The target is a carrier domain-containing protein from Nocardiopsaceae.

Target sequence: MPSQNHLPSREEVSAWLAERVARHARLRPQDVEADRPLTDYGLDSVSVFVLCGEFEDRHRVQVEPTSVWEHPTVRTLTDLLMESVAARDTLPSGTSGGDL

Starting binder sequence: SREAMARAFLEQLLRDLERYVREEPKRARTFEQFRAYVKNAIRIYRVLKKELGGDGKYAERLARLRRKLKRLKREVERLERERRRQ

The structures and binding effects described here may be plausible, but all are computed and none is measured.

Trial 1 makes Phe9Met and Asp16Phe in the binder's first helix. Phe9 rests against target Ser45, Val68 and Trp69, while Asp16 hydrogen-bonds to target Ser45 beside the like-charged Asp44. The pair is predicted to weaken binding greatly, so the starting sequence remains the working design. The variant cannot be placed reliably on the target. Losing both an aromatic contact and a polar anchor may be responsible, though their effects cannot be separated.

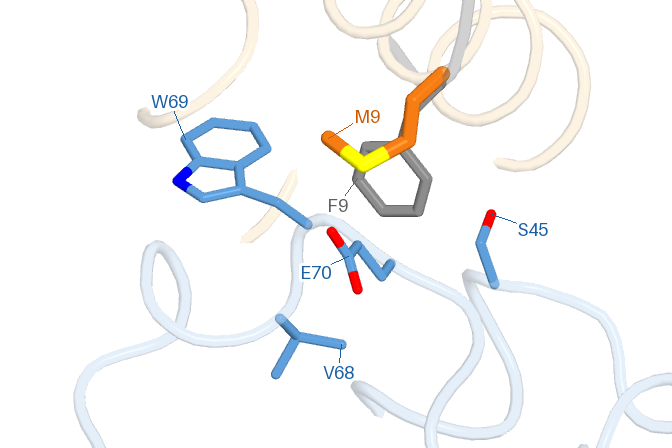
Phe9Met, laid onto the earlier pose, with the old side chain gray, the new one orange, and target Ser45, Val68, Trp69 and Glu70 blue. Dashes in these pictures mark polar contacts in a single prediction; the text goes by what most predictions agree on, which may be fewer bonds.

Trial 2 makes Leu17Val in helix 1, where the leucine only grazes target Val46. The mutation is predicted to be neutral and is not kept. Valine grazes the same residue, suggesting that this position contributes little either way. Elsewhere, binder Arg66 gains contact with target Asp99.

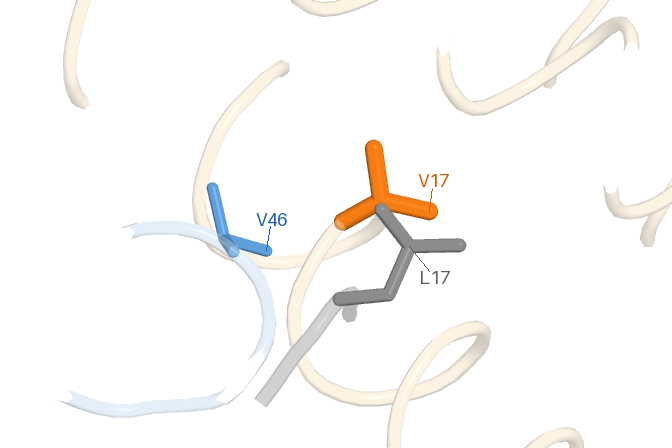
Leu17Val beside target Val46.

Trial 3 combines Phe9Tyr with Lys50Arg. Phe9 lies against target Ser45, Val68 and Trp69, whereas Lys50, in helix 2, has no consistent partner. The variant is a better predicted binder and becomes the working design. Tyr9 keeps the ring's contacts, adds target Phe49 and hydrogen-bonds to the backbone of Val68, and Arg50 forms a salt bridge with target Glu64. Both mutations add a polar interaction while preserving the side chain's character, and either or both could explain the gain.

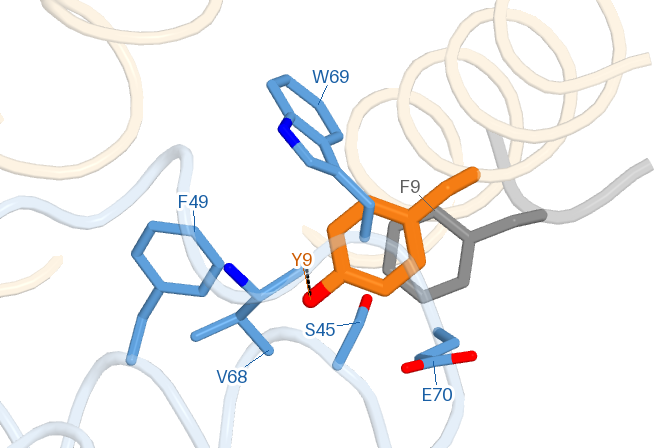
Phe9Tyr among target Ser45, Phe49, Val68, Trp69 and Glu70.

Trial 4 places Gln12Trp in helix 1, replacing a residue that brushes target Ser45. This is predicted to destabilize the complex, and Gln12 stays. The indole reaches target Thr39, Ser45 and His71, but binder Asp16 loses contact with target Val46. The bulky ring may make its new contacts at the cost of how the helix sits one turn along.

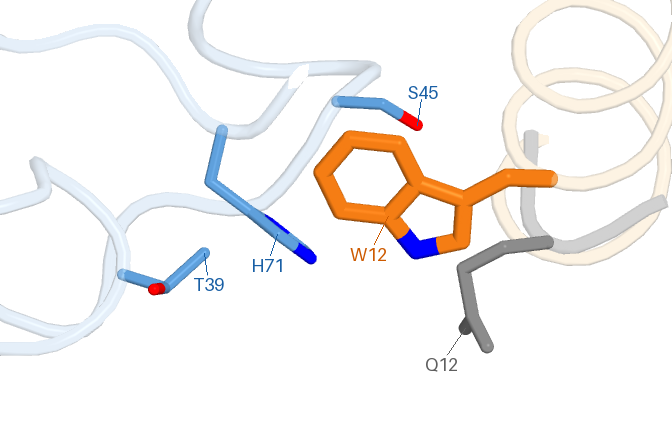
Gln12Trp with target Thr39, Ser45 and His71.

Trial 5 pairs Leu10Arg with Leu13Trp in helix 1. Leu10 makes no lasting target contact, while Leu13 sits on target Ser45, Val46 and Phe49. By the model, the variant is less likely to bind, and it is set aside. Arg10 just reaches target Trp69. Trp13 gives up Val46 and extends to target Val68 and Trp69, while binder Tyr9 loses target Ser45 and Phe49 and picks up Glu70. The tryptophan probably competes for the tyrosine's space, although Arg10 may share the cost.

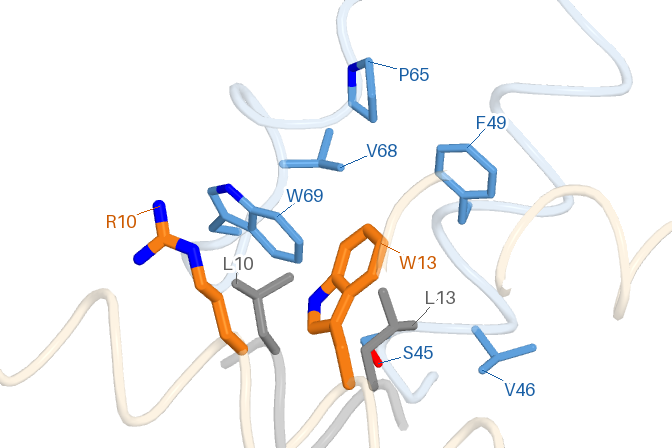
Leu13Trp and Leu10Arg with target Ser45, Val46, Phe49, Pro65, Val68 and Trp69.

Trial 6 makes Arg46Tyr in helix 2, where the arginine hydrogen-bonds to the backbone of Leu100, the target's last residue. Predicted binding is essentially unchanged, and Arg46 is retained. Tyr46 lies against Leu100, and binder Tyr45 and Arg66 gain hydrogen bonds to target Asp99. This glycine-rich target tail is probably flexible, which could make contacts with it worth little.

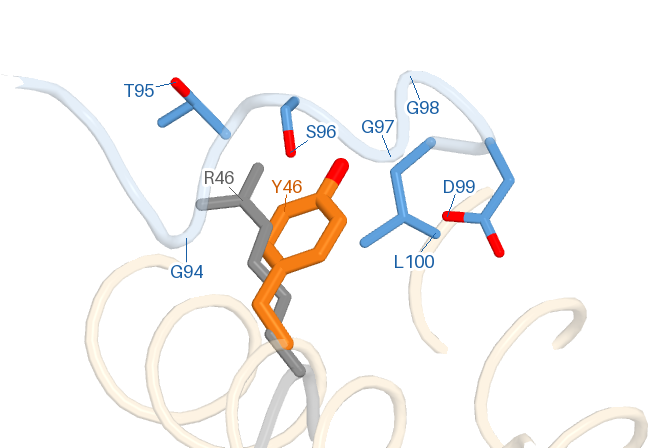
Arg46Tyr alongside the target segment from Gly94 to Leu100.

Trial 7 introduces Arg43Glu and Ile44Thr in helix 2. Arg43 forms a salt bridge with target Glu56, and Ile44 covers target Val46 and Phe49. The result is a far poorer predicted binder, and neither mutation is kept. No reliable bound arrangement emerges. Glutamate would plausibly repel Glu56, and the smaller, polar threonine would cover the hydrophobic patch less well, but neither effect is isolated.

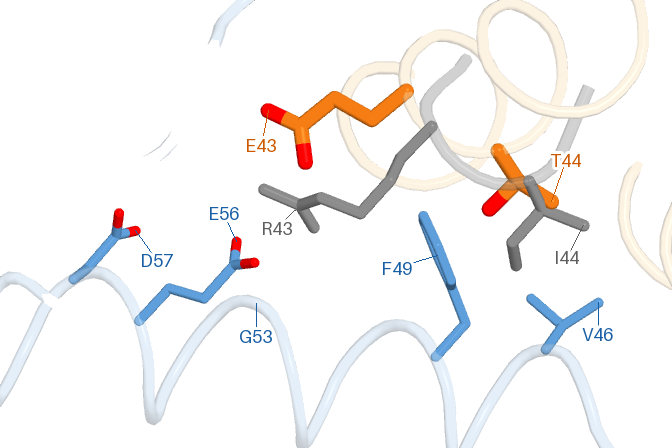
Arg43Glu and Ile44Thr with target Val46, Phe49, Gly53, Glu56 and Asp57.

Trial 8 makes Arg46Leu in helix 2 and Arg66Lys in helix 3. Arg46 bonds to the backbone of target Leu100, while Arg66 touches that residue and pairs with target Asp99. Together the mutations are predicted to be neutral, and the working design stands. Leu46 skims target Gly98 and Asp99, Lys66 preserves the salt bridge, and binder Arg43 gains a hydrogen bond to the backbone of target Phe49. The bond from Arg46 to the tail again appears dispensable.

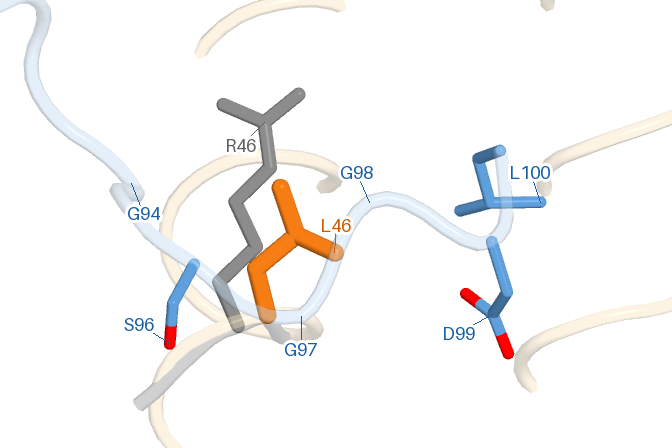
Arg46Leu near the target tail, including Gly98, Asp99 and Leu100.

Trial 9 makes Gln12Glu, at the helix 1 position that lightly touches target Ser45. The mutation is predicted to strengthen binding and is carried forward. Glu12 brushes both Ser45 and target His71. A carboxylate of nearly the same size as the amide may be a better partner for the histidine, though such light contacts do not fully explain the gain.

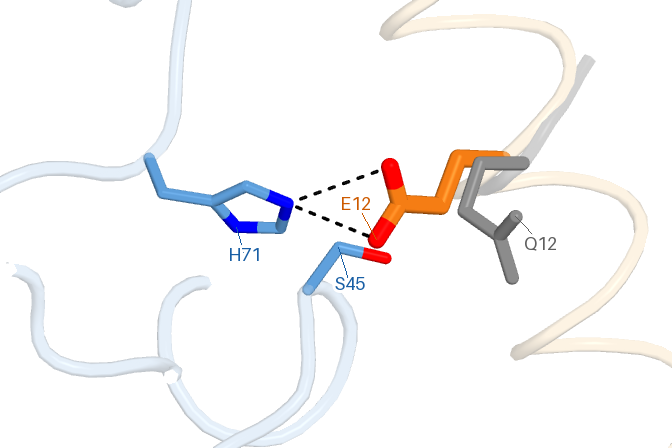
Gln12Glu beside target Ser45 and His71.

Trial 10 combines Glu12Gln with Arg66Pro. Glu12 grazes target Ser45 and His71, and Arg66 leans on target Leu100. The combination is predicted to be strongly deleterious and is discarded. Gln12 no longer reaches His71, and Pro66 has no stable partner. Binder Met5 gains contact with target Trp69 as binder Ala6 loses it, and binder Tyr9 leaves target Phe49. The reversion presumably undoes the previous gain, while proline, lacking a backbone amide hydrogen, may distort helix 3.

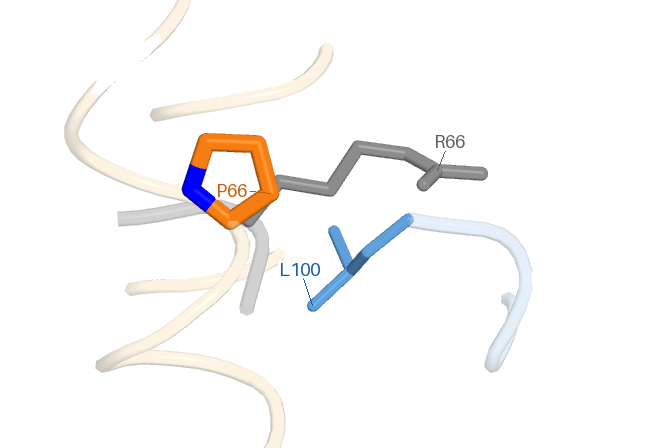
Arg66Pro with target Leu100.

Trial 11 makes Asn40Phe in helix 2 and Lys73Arg in helix 3. Asn40 touches target Val50, and Lys73 has no regular target contact. The pair is predicted to destabilize the complex severely and is dropped. Phe40 meets target Gly53 instead of Val50, Arg73 skims the target tail, and binder Tyr9 loses target Phe49. The large ring may shift the binder's seating, though it is not tested alone.

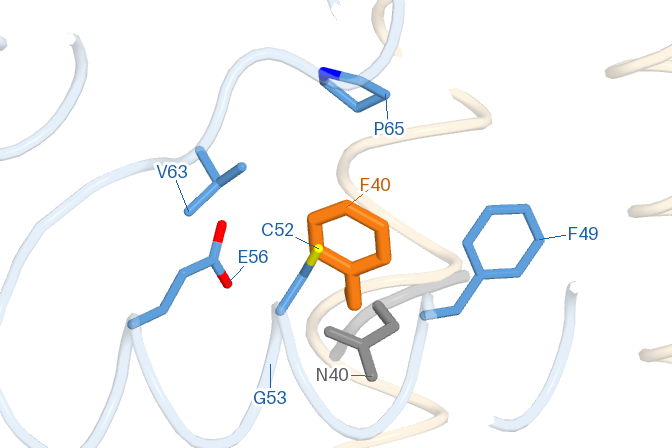
Asn40Phe, with the old binder laid onto the new pose, near target Phe49, Cys52, Gly53 and Glu56.

Trial 12 makes Glu12His, replacing the glutamate that lies lightly against target Ser45 and His71. This variant is a poorer predicted binder, so Glu12 remains. His12 grazes only Ser45, and binder Tyr9, Asp16 and Glu51 lose their respective contacts with target Ser45, Val46 and Thr66. Taken with the glutamine and tryptophan results, this suggests that the site prefers a modestly sized acid to an amide or a ring.

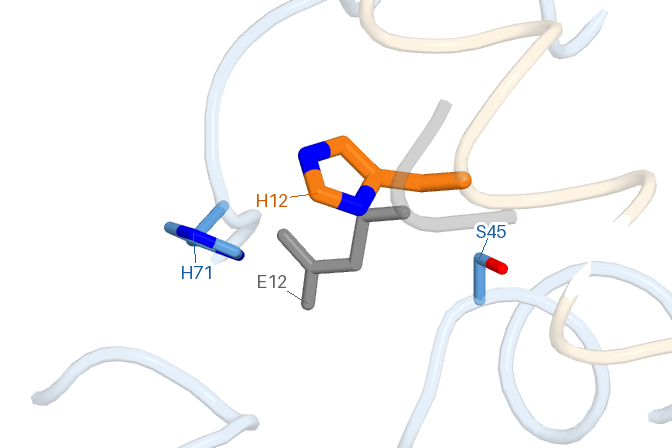
Glu12His beside target Ser45 and His71.

Trial 13 brings Val47Trp and Arg50Asn into helix 2. Val47 contacts target Phe49 and Pro65, and Arg50 pairs with target Glu64. The mutations are predicted to weaken binding and are not adopted. Trp47 reaches only the partners that valine already has, Asn50 loses the salt bridge, and binder Tyr9 and Glu51 part from target Phe49 and Thr66, respectively. Crowding, the missing charge or both could be responsible.

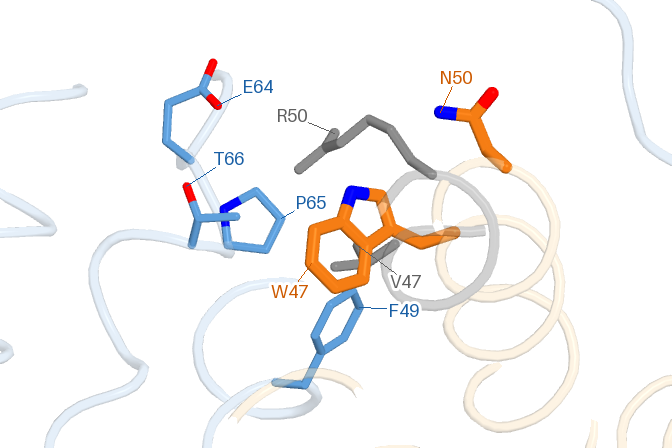
Val47Trp and Arg50Asn with target Phe49, Glu64, Pro65 and Thr66.

Trial 14 joins Glu12His to Arg43Lys. Glu12 brushes target Ser45 and His71, while Arg43 lies over target Gly53 and pairs with Glu56. By the model, this variant is much less likely to bind, and it is rejected. His12 loses His71. Lys43 keeps the salt bridge but moves from Gly53 to target Phe49, which binder Tyr9 no longer touches. Since the loss exceeds that of Glu12His alone, lysine seems an incomplete substitute for arginine here despite its matching charge.

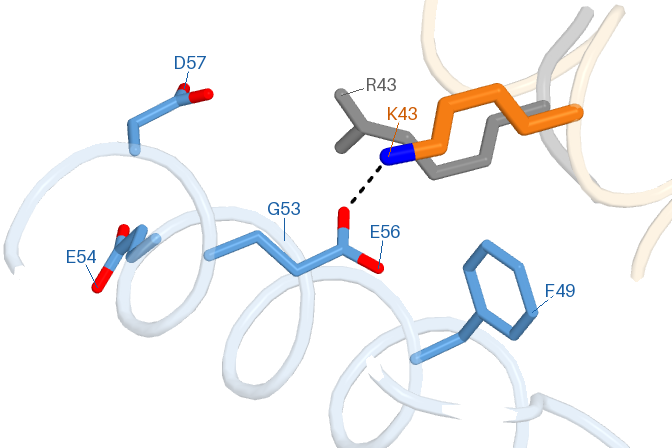
Arg43Lys among target Phe49, Gly53, Glu54, Glu56 and Asp57.

Trial 15 makes Asn40His, where the helix 2 asparagine meets target Val50. The variant is about as likely to bind, by the model, and Asn40 stays. His40 keeps the Val50 contact, while binder Lys73 gains a hydrogen bond to the backbone of target Gly98 and binder Glu51 loses target Thr66. Histidine, smaller and more polar than phenylalanine, may simply fill the same role as asparagine.

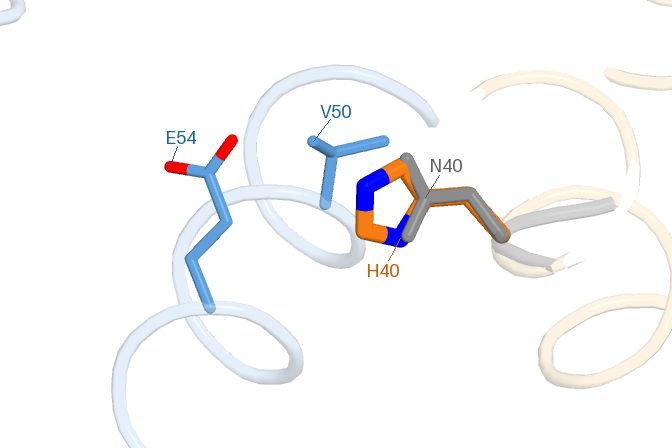
Asn40His near target Val50 and Glu54.

Trial 16 makes Lys70Leu in helix 3, where the lysine rests on target Leu100. The predicted effect is neutral, and the mutation is left out. Leu70 holds the same contact, while binder Arg66 loses its own contact with Leu100. A more hydrophobic partner for the tail seems to offer no net advantage.

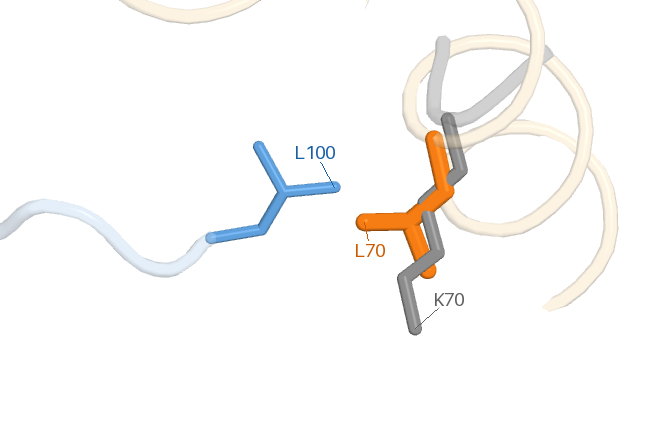
Lys70Leu beside target Leu100.

Trial 17 makes Ala6Leu in helix 1, where the alanine touches target Trp69. The mutation is predicted to stabilize the complex and joins the working design. Leu6 spans target Thr66 and Trp69, and binder Met5 also meets Trp69, while binder Ile42 loses target Leu100. The longer aliphatic side chain probably buries more of the indole and the surface beside it.

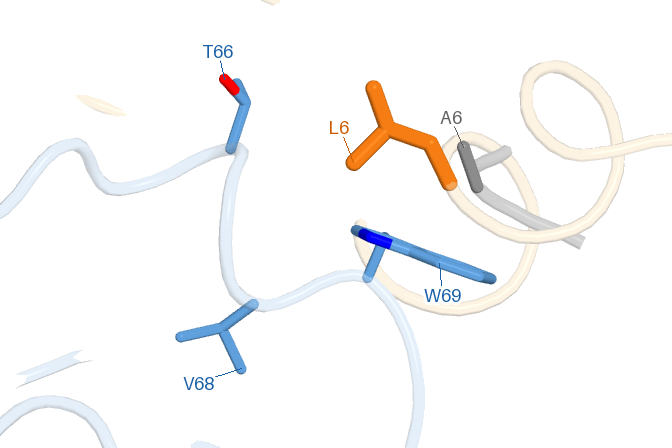
Ala6Leu with target Thr66, Val68 and Trp69.

The best design overall carries Ala6Leu, Phe9Tyr, Gln12Glu and Lys50Arg. It is a far better predicted binder than the start, and its interface is modelled with confidence.

Final binder sequence: SREAMLRAYLEELLRDLERYVREEPKRARTFEQFRAYVKNAIRIYRVLKRELGGDGKYAERLARLRRKLKRLKREVERLERERRRQ

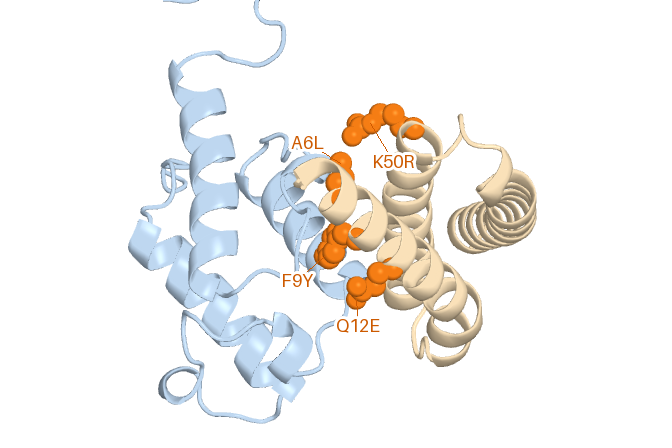
The final complex, with the target pale blue, the binder pale orange and the side chains that differ from the start as orange spheres.

The predictions favor a binder whose first two helices cover target Val46, Phe49 and Trp69, with polar partners around that patch. On helix 1, they favor leucine at position 6 against Trp69, an aromatic ring at 9 that reaches both Phe49 and Trp69, and a medium aliphatic residue at 13. Acidic side chains suit positions 12 and 16: in the final model, binder Glu12 hydrogen-bonds to target His71 and binder Asp16 to target Ser45. Binder Arg19 and Tyr20, neither of them varied, meet target Asp44 and Val46, respectively.

On helix 2, the favored design has compact hydrophobic residues at 44 and 47, over target Val46, Phe49 and Pro65, and accepts asparagine or histidine at 40. Basic residues face the target's acids, with binder Lys39 pairing with Asp57, binder Arg43 with Glu56 and Asp57, and binder Arg50 with Glu64. Reworking contacts with the target's tail brings no predicted gain.

The predictions argue against tryptophan or histidine at binder position 12. On the less certain evidence of paired mutations, they also disfavor large aromatics at 13, 16, 40 or 47, loss of the ring at 9, replacement of Arg43, a polar residue at 44, loss of the charge at 50, and proline in helix 3. Every variant seen to lose the contact between binder Tyr9 and target Phe49 is a poorer predicted binder, so added bulk is best placed where it leaves that contact intact.